A phenylalanine on a helix of this acyl-CoA thioesterase sits at the centre of the binding site, amid other aromatic rings and between a loop and an exposed strand edge.

Target sequence: MSYSRDIQIEFNHCDPAGIVFFPRYFEMVNSVVENFFADVLRHPFARITIEEGCGVPTVRLQVTFTAPSRLGETVRFTLEVEGVGCSSADFRIIAARDGETRLECAQRIVWVGPDGRAQAWPAPLKARLTEQIRSTP

The starting design is a 74-residue minibinder: SPLSREEAKEKFRKEVERMKAEGELTMSVEEAMEIFEKILDSYESGNLELTAKDLYVLDLVFIKRGLKLPFFRQ

Modelled complex:
């Protein structure tokens, strides 16, 4: 199963030459993950953080940059769930345009409770995450 | 006009010094500089591998404070 969002490269993402300044990609990746939780898992970040006092911090991120993205382009970010642990999830995220990969990202997030410590996913949420692994051809 | 590595480090240091003085940075300036240098080395090697502390620095300084460094290009 995959989830995609199109993100337009805007001036504030770029250095003066119109090339994405790489930390702006992390903002874009975070947006994709947030919207995946809302759209697919039906458990938006506002519910997690504000109502429940919980969180899904990123604990590891591996990124390979393969080609630059330029001001004015629209880049497709595609998220796949690679694995789900007791308290963690592993995502693969690829940003591409017209068949050209711009970056590839491996990300691990962890469910934390109100005390800021890792704890088991809520059972309904873990089930929905796990379904995303098994529905991909 | 990309910055040199030393120019990028100087701009980063000034920003984190300002943030520390304003109470917005929860680590020492020197700890933030060490993290930034590790990130620079990792980026220059072609692959970034970032832990939670690295991501805290990236998010706070480059995303929330909006510091831009026209050093990081290929």

Every structure and binding outcome here comes from computational prediction, not measurement. Initially, binder L48 and L50 pair with the target's strand, while binder I39 and Y43 rest on that phenylalanine, target F22. Each design edits the incumbent, the best binder so far.

## Design 1

Binder N47 hydrogen-bonds to target T64, I63 touches target E27, and R73 forms a salt bridge with target D15. What does N47V/I63N/R73Y do?

The modelled interface deteriorates, and the binder cannot be placed reliably. Losing the polar pairings may contribute, but no edit can be singled out.

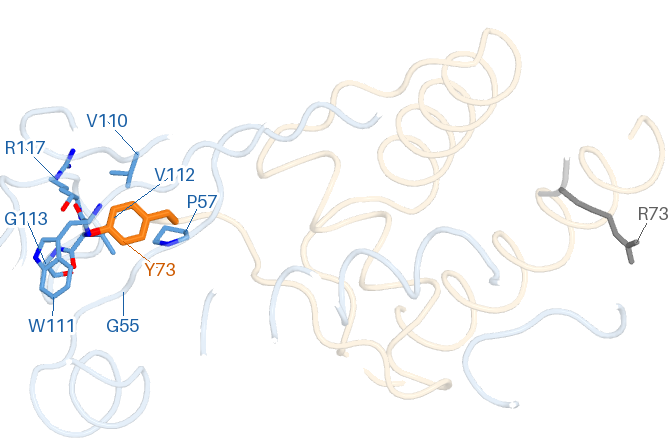
R73Y overlaid on the earlier pose near target P57, W111 and R117, with the old side chain gray, the new orange and the target blue. Each close-up shows one of several predicted models, with close polar atoms joined by dashes; the text follows the consensus of the predictions, so the two can differ.

## Design 2

What happens when I63Y alone replaces the isoleucine lying against target E27?

The design is predicted to bind worse. Tyrosine finds no lasting contact, suggesting that a compact aliphatic side chain fits here more easily.

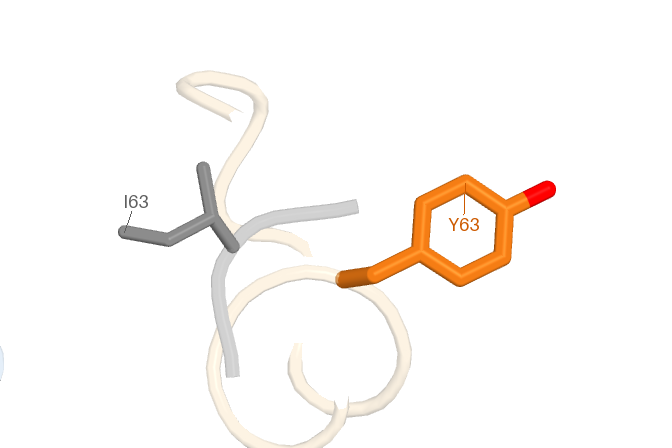
I63Y, with the old binder overlaid on the new pose.

## Design 3

Binder Y43 touches target F22 and F65, L50 meets target F26 and L61, and F62 covers target F21 and P23. How does Y43M/L50M/F62D fare?

Predicted binding is far worse, and no dependable pose emerges. Putting charged aspartate against a nonpolar patch is a plausible cause, though either methionine could contribute.

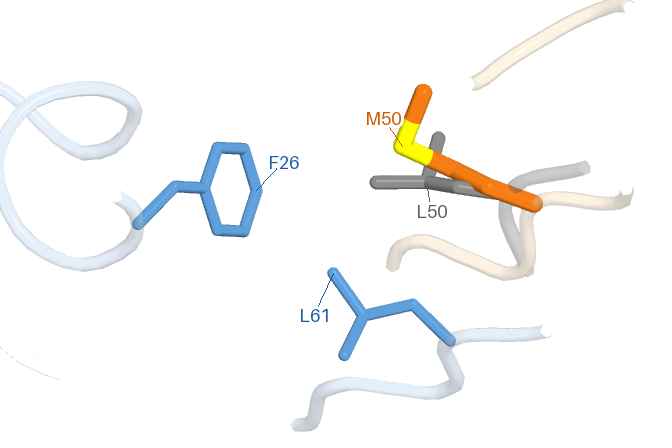
L50M beside target F26 and L61.

## Design 4

Binder F71 lies in a loop without steadily touching the target. What follows from F71L?

The modelled interface improves, and this becomes the incumbent. L71 settles against target F22, probably because the smaller, branched side chain fits where the ring does not.

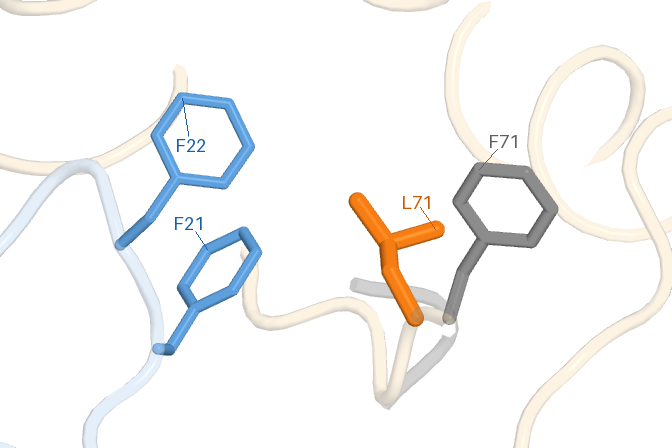
F71L beside target F21 and F22.

## Design 5

Binder Y43 spans target F22 and F65, A52 shares a backbone hydrogen bond with target V59, and L69 touches target F21. What comes of Y43M/A52L/L69M?

The modelled interface deteriorates sharply. M69 keeps its contact, but M43 loses target F65, and L52 touches target V59 without the hydrogen bond. Those losses may outweigh small gains elsewhere.

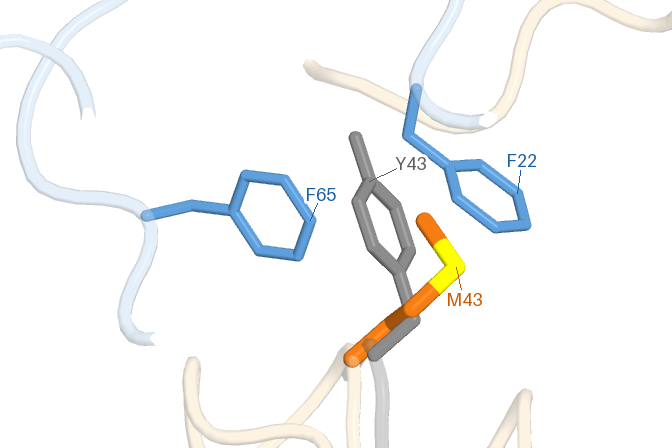
Y43M beside target F22 and F65.

## Design 6

Binder K68 hydrogen-bonds to the backbone of target N12 and C14 and touches target F21, which binder L67 grazes. With L71 resting on target F22, what does L67F/K68R/L71F do?

It is predicted to bind far worse. F67 still only grazes, R68 loses target C14 and F21, and F71 leaves target F22. Arginine seems an imperfect substitute for lysine, although reversing F71L probably costs something too.

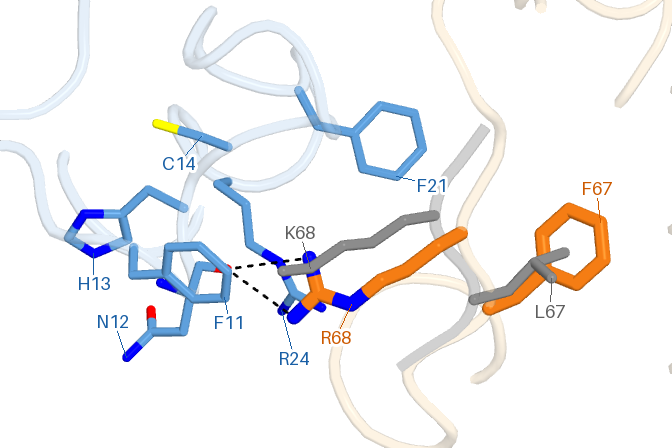
K68R and L67F near target N12, C14 and F21.

## Design 7

What if K68Y alone replaces the lysine bonded to the target's N12 and C14 backbone?

Predicted binding is much worse. Tyrosine lies against target D15, P16 and F21, but the hydrogen bonds vanish. Ring contacts apparently cannot replace an ammonium group donating to backbone carbonyls, even though the like charge near target R24 is removed.

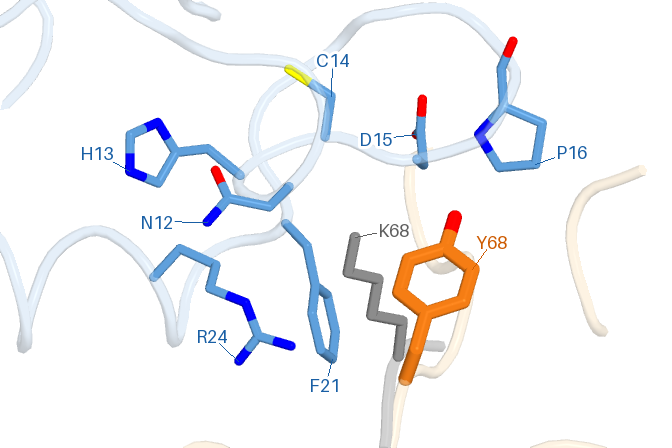
K68Y among target N12, C14, D15, P16 and F21.

## Design 8

Binder I39 touches target F22, Y43 target F22 and F65, and F62 target F21 and P23. How does I39Y/Y43F/F62L compare?

The modelled interface deteriorates greatly. Y39 and L62 retain their partners, but F43 disengages and binder K68 loses its backbone bonds. Modest changes in shape may together disturb how the binder sits.

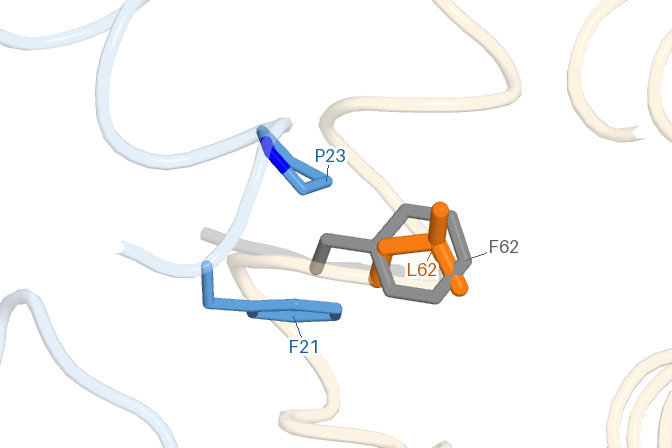
F62L beside target F21 and P23.

## Design 9

Binder I39 rests on target F22, N47 hydrogen-bonds to target T64, and E49 touches target Q62. What results from I39A/N47D/E49D?

The design is predicted to bind far worse. D47 keeps the hydrogen bond and D49 gains a salt bridge to target R60, but A39 scarcely reaches target F22, and binder L50 and L58 lose hydrophobic contacts. The charge pair seems poor compensation for lost packing.

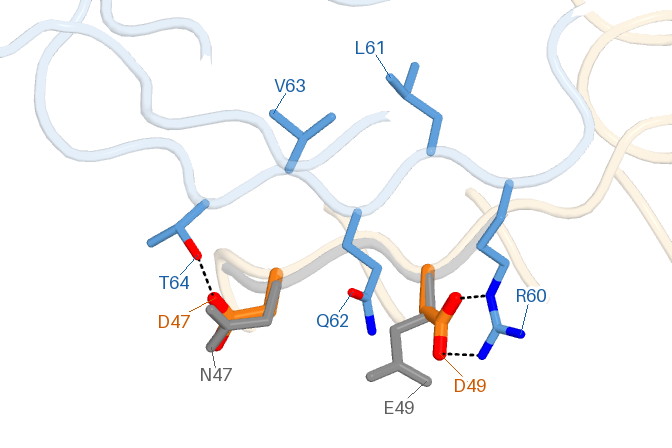
E49D and N47D along target R60, Q62 and T64.

## Design 10

In the incumbent, binder S45, V57 and F72 have no persistent target contact. What does S45K/V57L/F72K bring?

Predicted binding improves, and all three edits carry forward. None of the new residues engages the target, though binder I63 gains contact with target P23 and R24. The benefit may be indirect.

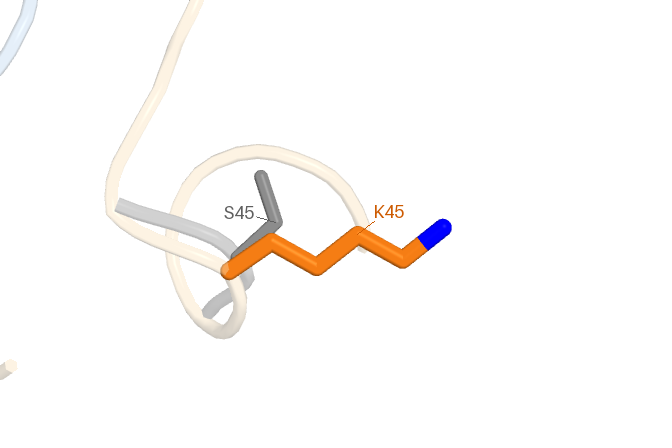
S45K on the binder.

## Design 11

Binder K38, on the second helix, has no steady partner on the target. Does K38R matter?

The modelled interface is essentially unchanged, so the incumbent stays. Arginine keeps the charge and likewise makes no lasting contact.

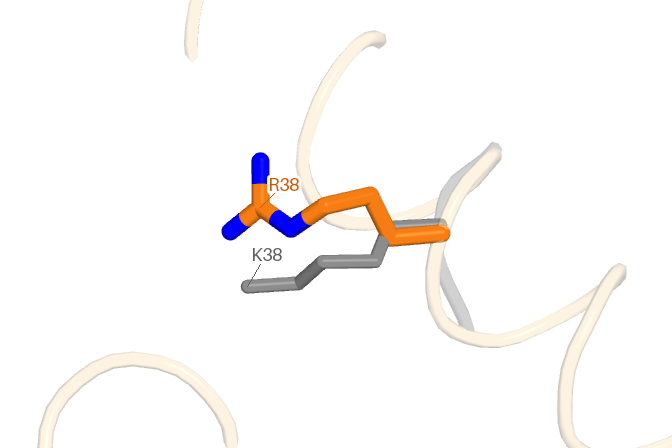
K38R on the binder.

## Design 12

Binder K9 and K11 do not engage the target, while N47 hydrogen-bonds to target T64. How does K9L/K11V/N47S fare?

It is predicted to bind better and becomes the incumbent. L9 and V11 stay out of contact, and S47 only brushes target V63 and T64. The contacts do not explain the gain.

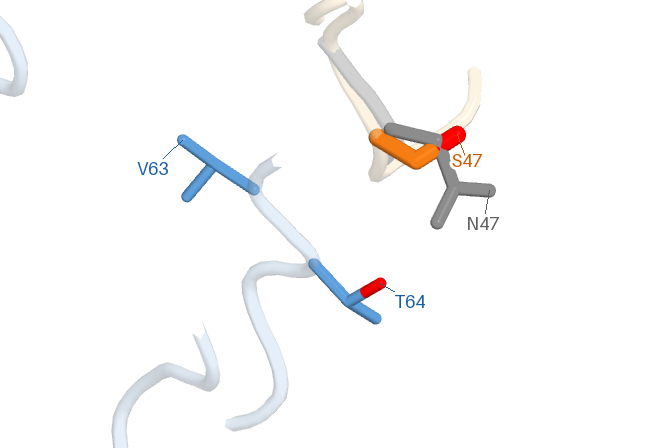
N47S beside target V63 and T64.

## Design 13

Binder L48 lies against target F22 and F65, E49 against target Q62, and L58 against target F26. What follows from L48N/E49V/L58V?

The modelled interface deteriorates severely. Both valines make contact, and N48 keeps the backbone bond to target V63 but leaves the aromatic rings. Strand pairing probably needs a hydrophobic side chain to support it.

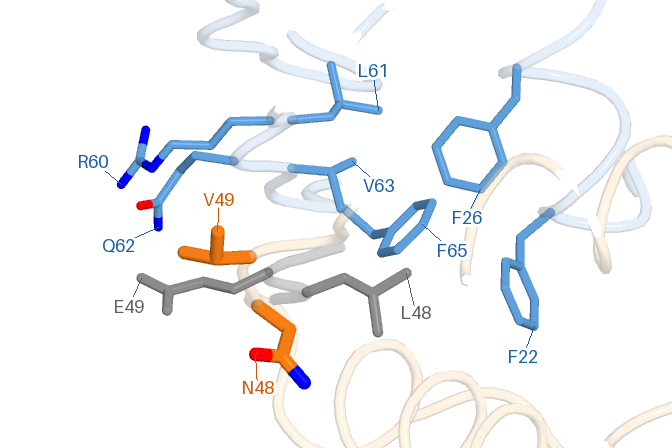
L48N and E49V near target F22, Q62, V63 and F65.

## Design 14

Binder Y43 touches target F22 and F65, E49 meets target Q62, and K68 bonds to target N12 and C14. What does Y43L/E49Q/K68D do?

Predicted binding worsens. L43 and Q49 preserve their contacts, while D68 detaches. Aspartate cannot donate hydrogen bonds to backbone carbonyls, making it the likeliest cause.

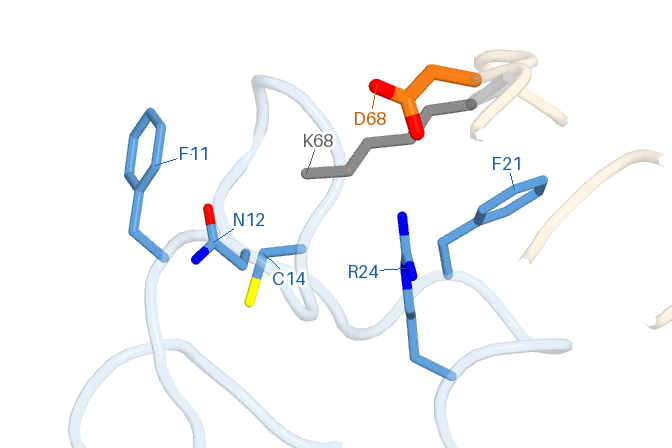
K68D near target N12, C14 and R24.

## Design 15

Binder L55 rests on target T58 and L61, K68 bonds to the target loop, and L69 touches target F21. What comes of L55K/K68F/L69F?

This design is predicted to bind much worse. K55 adds a hydrogen bond to target N30 and F69 keeps its contact, but F68 lies along the loop without bonding to it. That echoes K68Y and suggests the same cause.

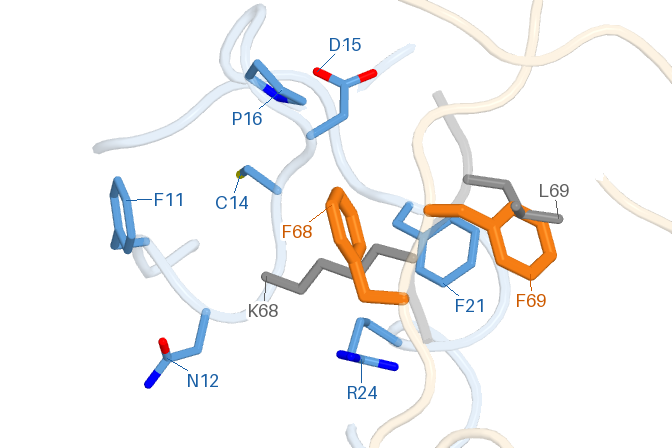
K68F and L69F near target C14, D15, P16 and F21.

## Design 16

Binder R73 now only skims target F65 and T66. What is the effect of R73M?

Predicted binding stays about level, and the edit is not kept. Methionine reaches target I19 and P68, but these peripheral contacts seem to add little.

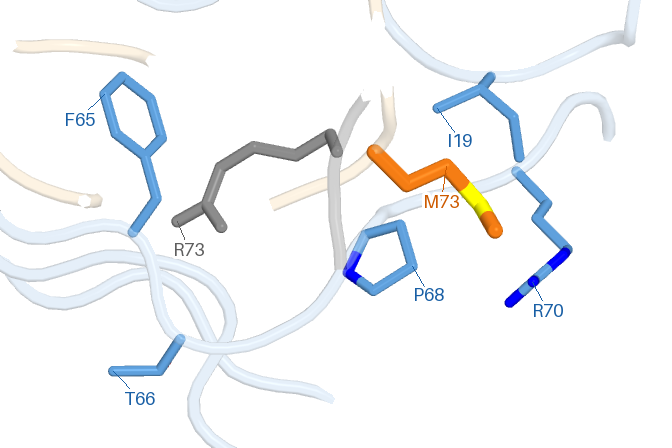
R73M near target I19, F65, T66 and P68.

## Design 17

Binder I39 touches target F22, L55 target T58 and L61, and L69 target F21. How does I39S/L55V/L69V compare?

The modelled interface deteriorates markedly. S39 and V69 retain their partners, but V55 hardly reaches its own, and binder K68 loses target C14 and F21. Shortening these side chains together probably loosens the fit.

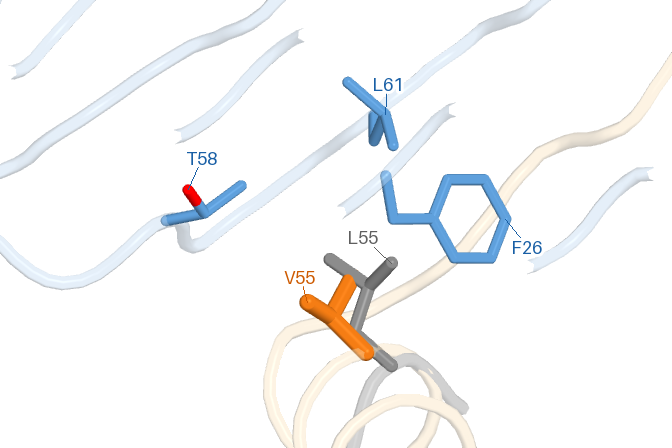
L55V beside target F26, T58 and L61.

## Design 18

Binder I39 meets target F22, A52 grazes target T58 and V59, and K68 bonds to target N12 and C14. What results from I39L/A52V/K68A?

Predicted binding is far worse. V52 rests on target V59, but L39 loses contact and A68 keeps only target F21. The missing lysine hydrogen bonds are again a likely contributor.

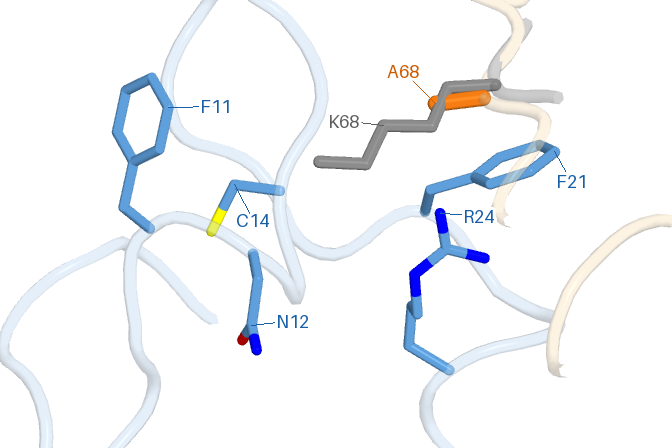
K68A near target N12, C14 and F21.

## Design 19

Binder L67 makes only glancing contact with target F21. What does L67A do?

The modelled interface deteriorates. The binder shifts, making new contacts through its L3 and L40, while its K68 loses the backbone bonds. Leucine may help position the neighbouring lysine.

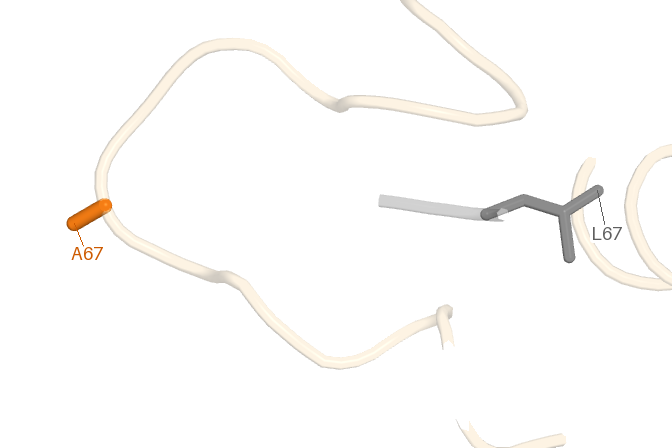
L67A, with the old binder overlaid on the new pose.

## What this target wants

The best binder is design 12, which carries K9L/K11V/S45K/N47S/V57L/F71L/F72K. It is predicted to bind far better than the start, with a confidently modelled interface.

Its sequence: SPLSREEALEVFRKEVERMKAEGELTMSVEEAMEIFEKILDSYEKGSLELTAKDLYLLDLVFIKRGLKLPLKRQ

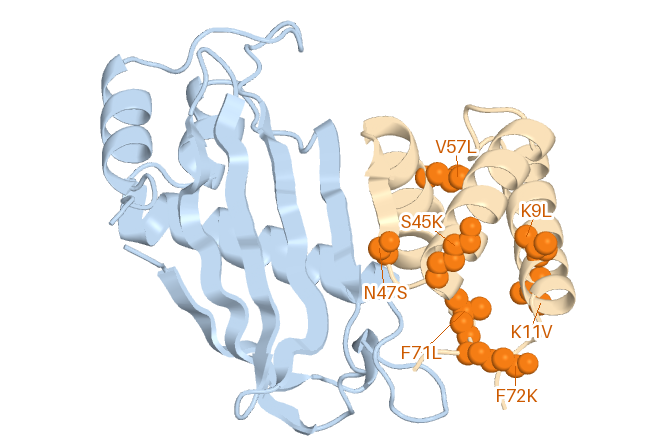
The final complex, with the target pale blue, the binder pale orange and side chains that differ from the start as orange spheres.

The predictions favor a binder strand that pairs with the backbone of target L61, V63 and F65, here through binder L50, L48 and G46. Around it they favor full-sized hydrophobic side chains: binder I39, Y43, L48 and L71 on target F22, binder F62 and L69 on target F21, binder L50 and L58 on target F26, and binder L55 on target L61. Much of that evidence comes from combined edits, but single edits favor leucine over phenylalanine at binder position 71 and isoleucine over tyrosine at 63.

The clearest polar preference is lysine at binder position 68, bonded to the backbone of target N12 and C14, with binder L67 beside it. The predictions discourage replacing that lysine, shrinking the hydrophobic core or making it polar, and trading packing for a salt bridge.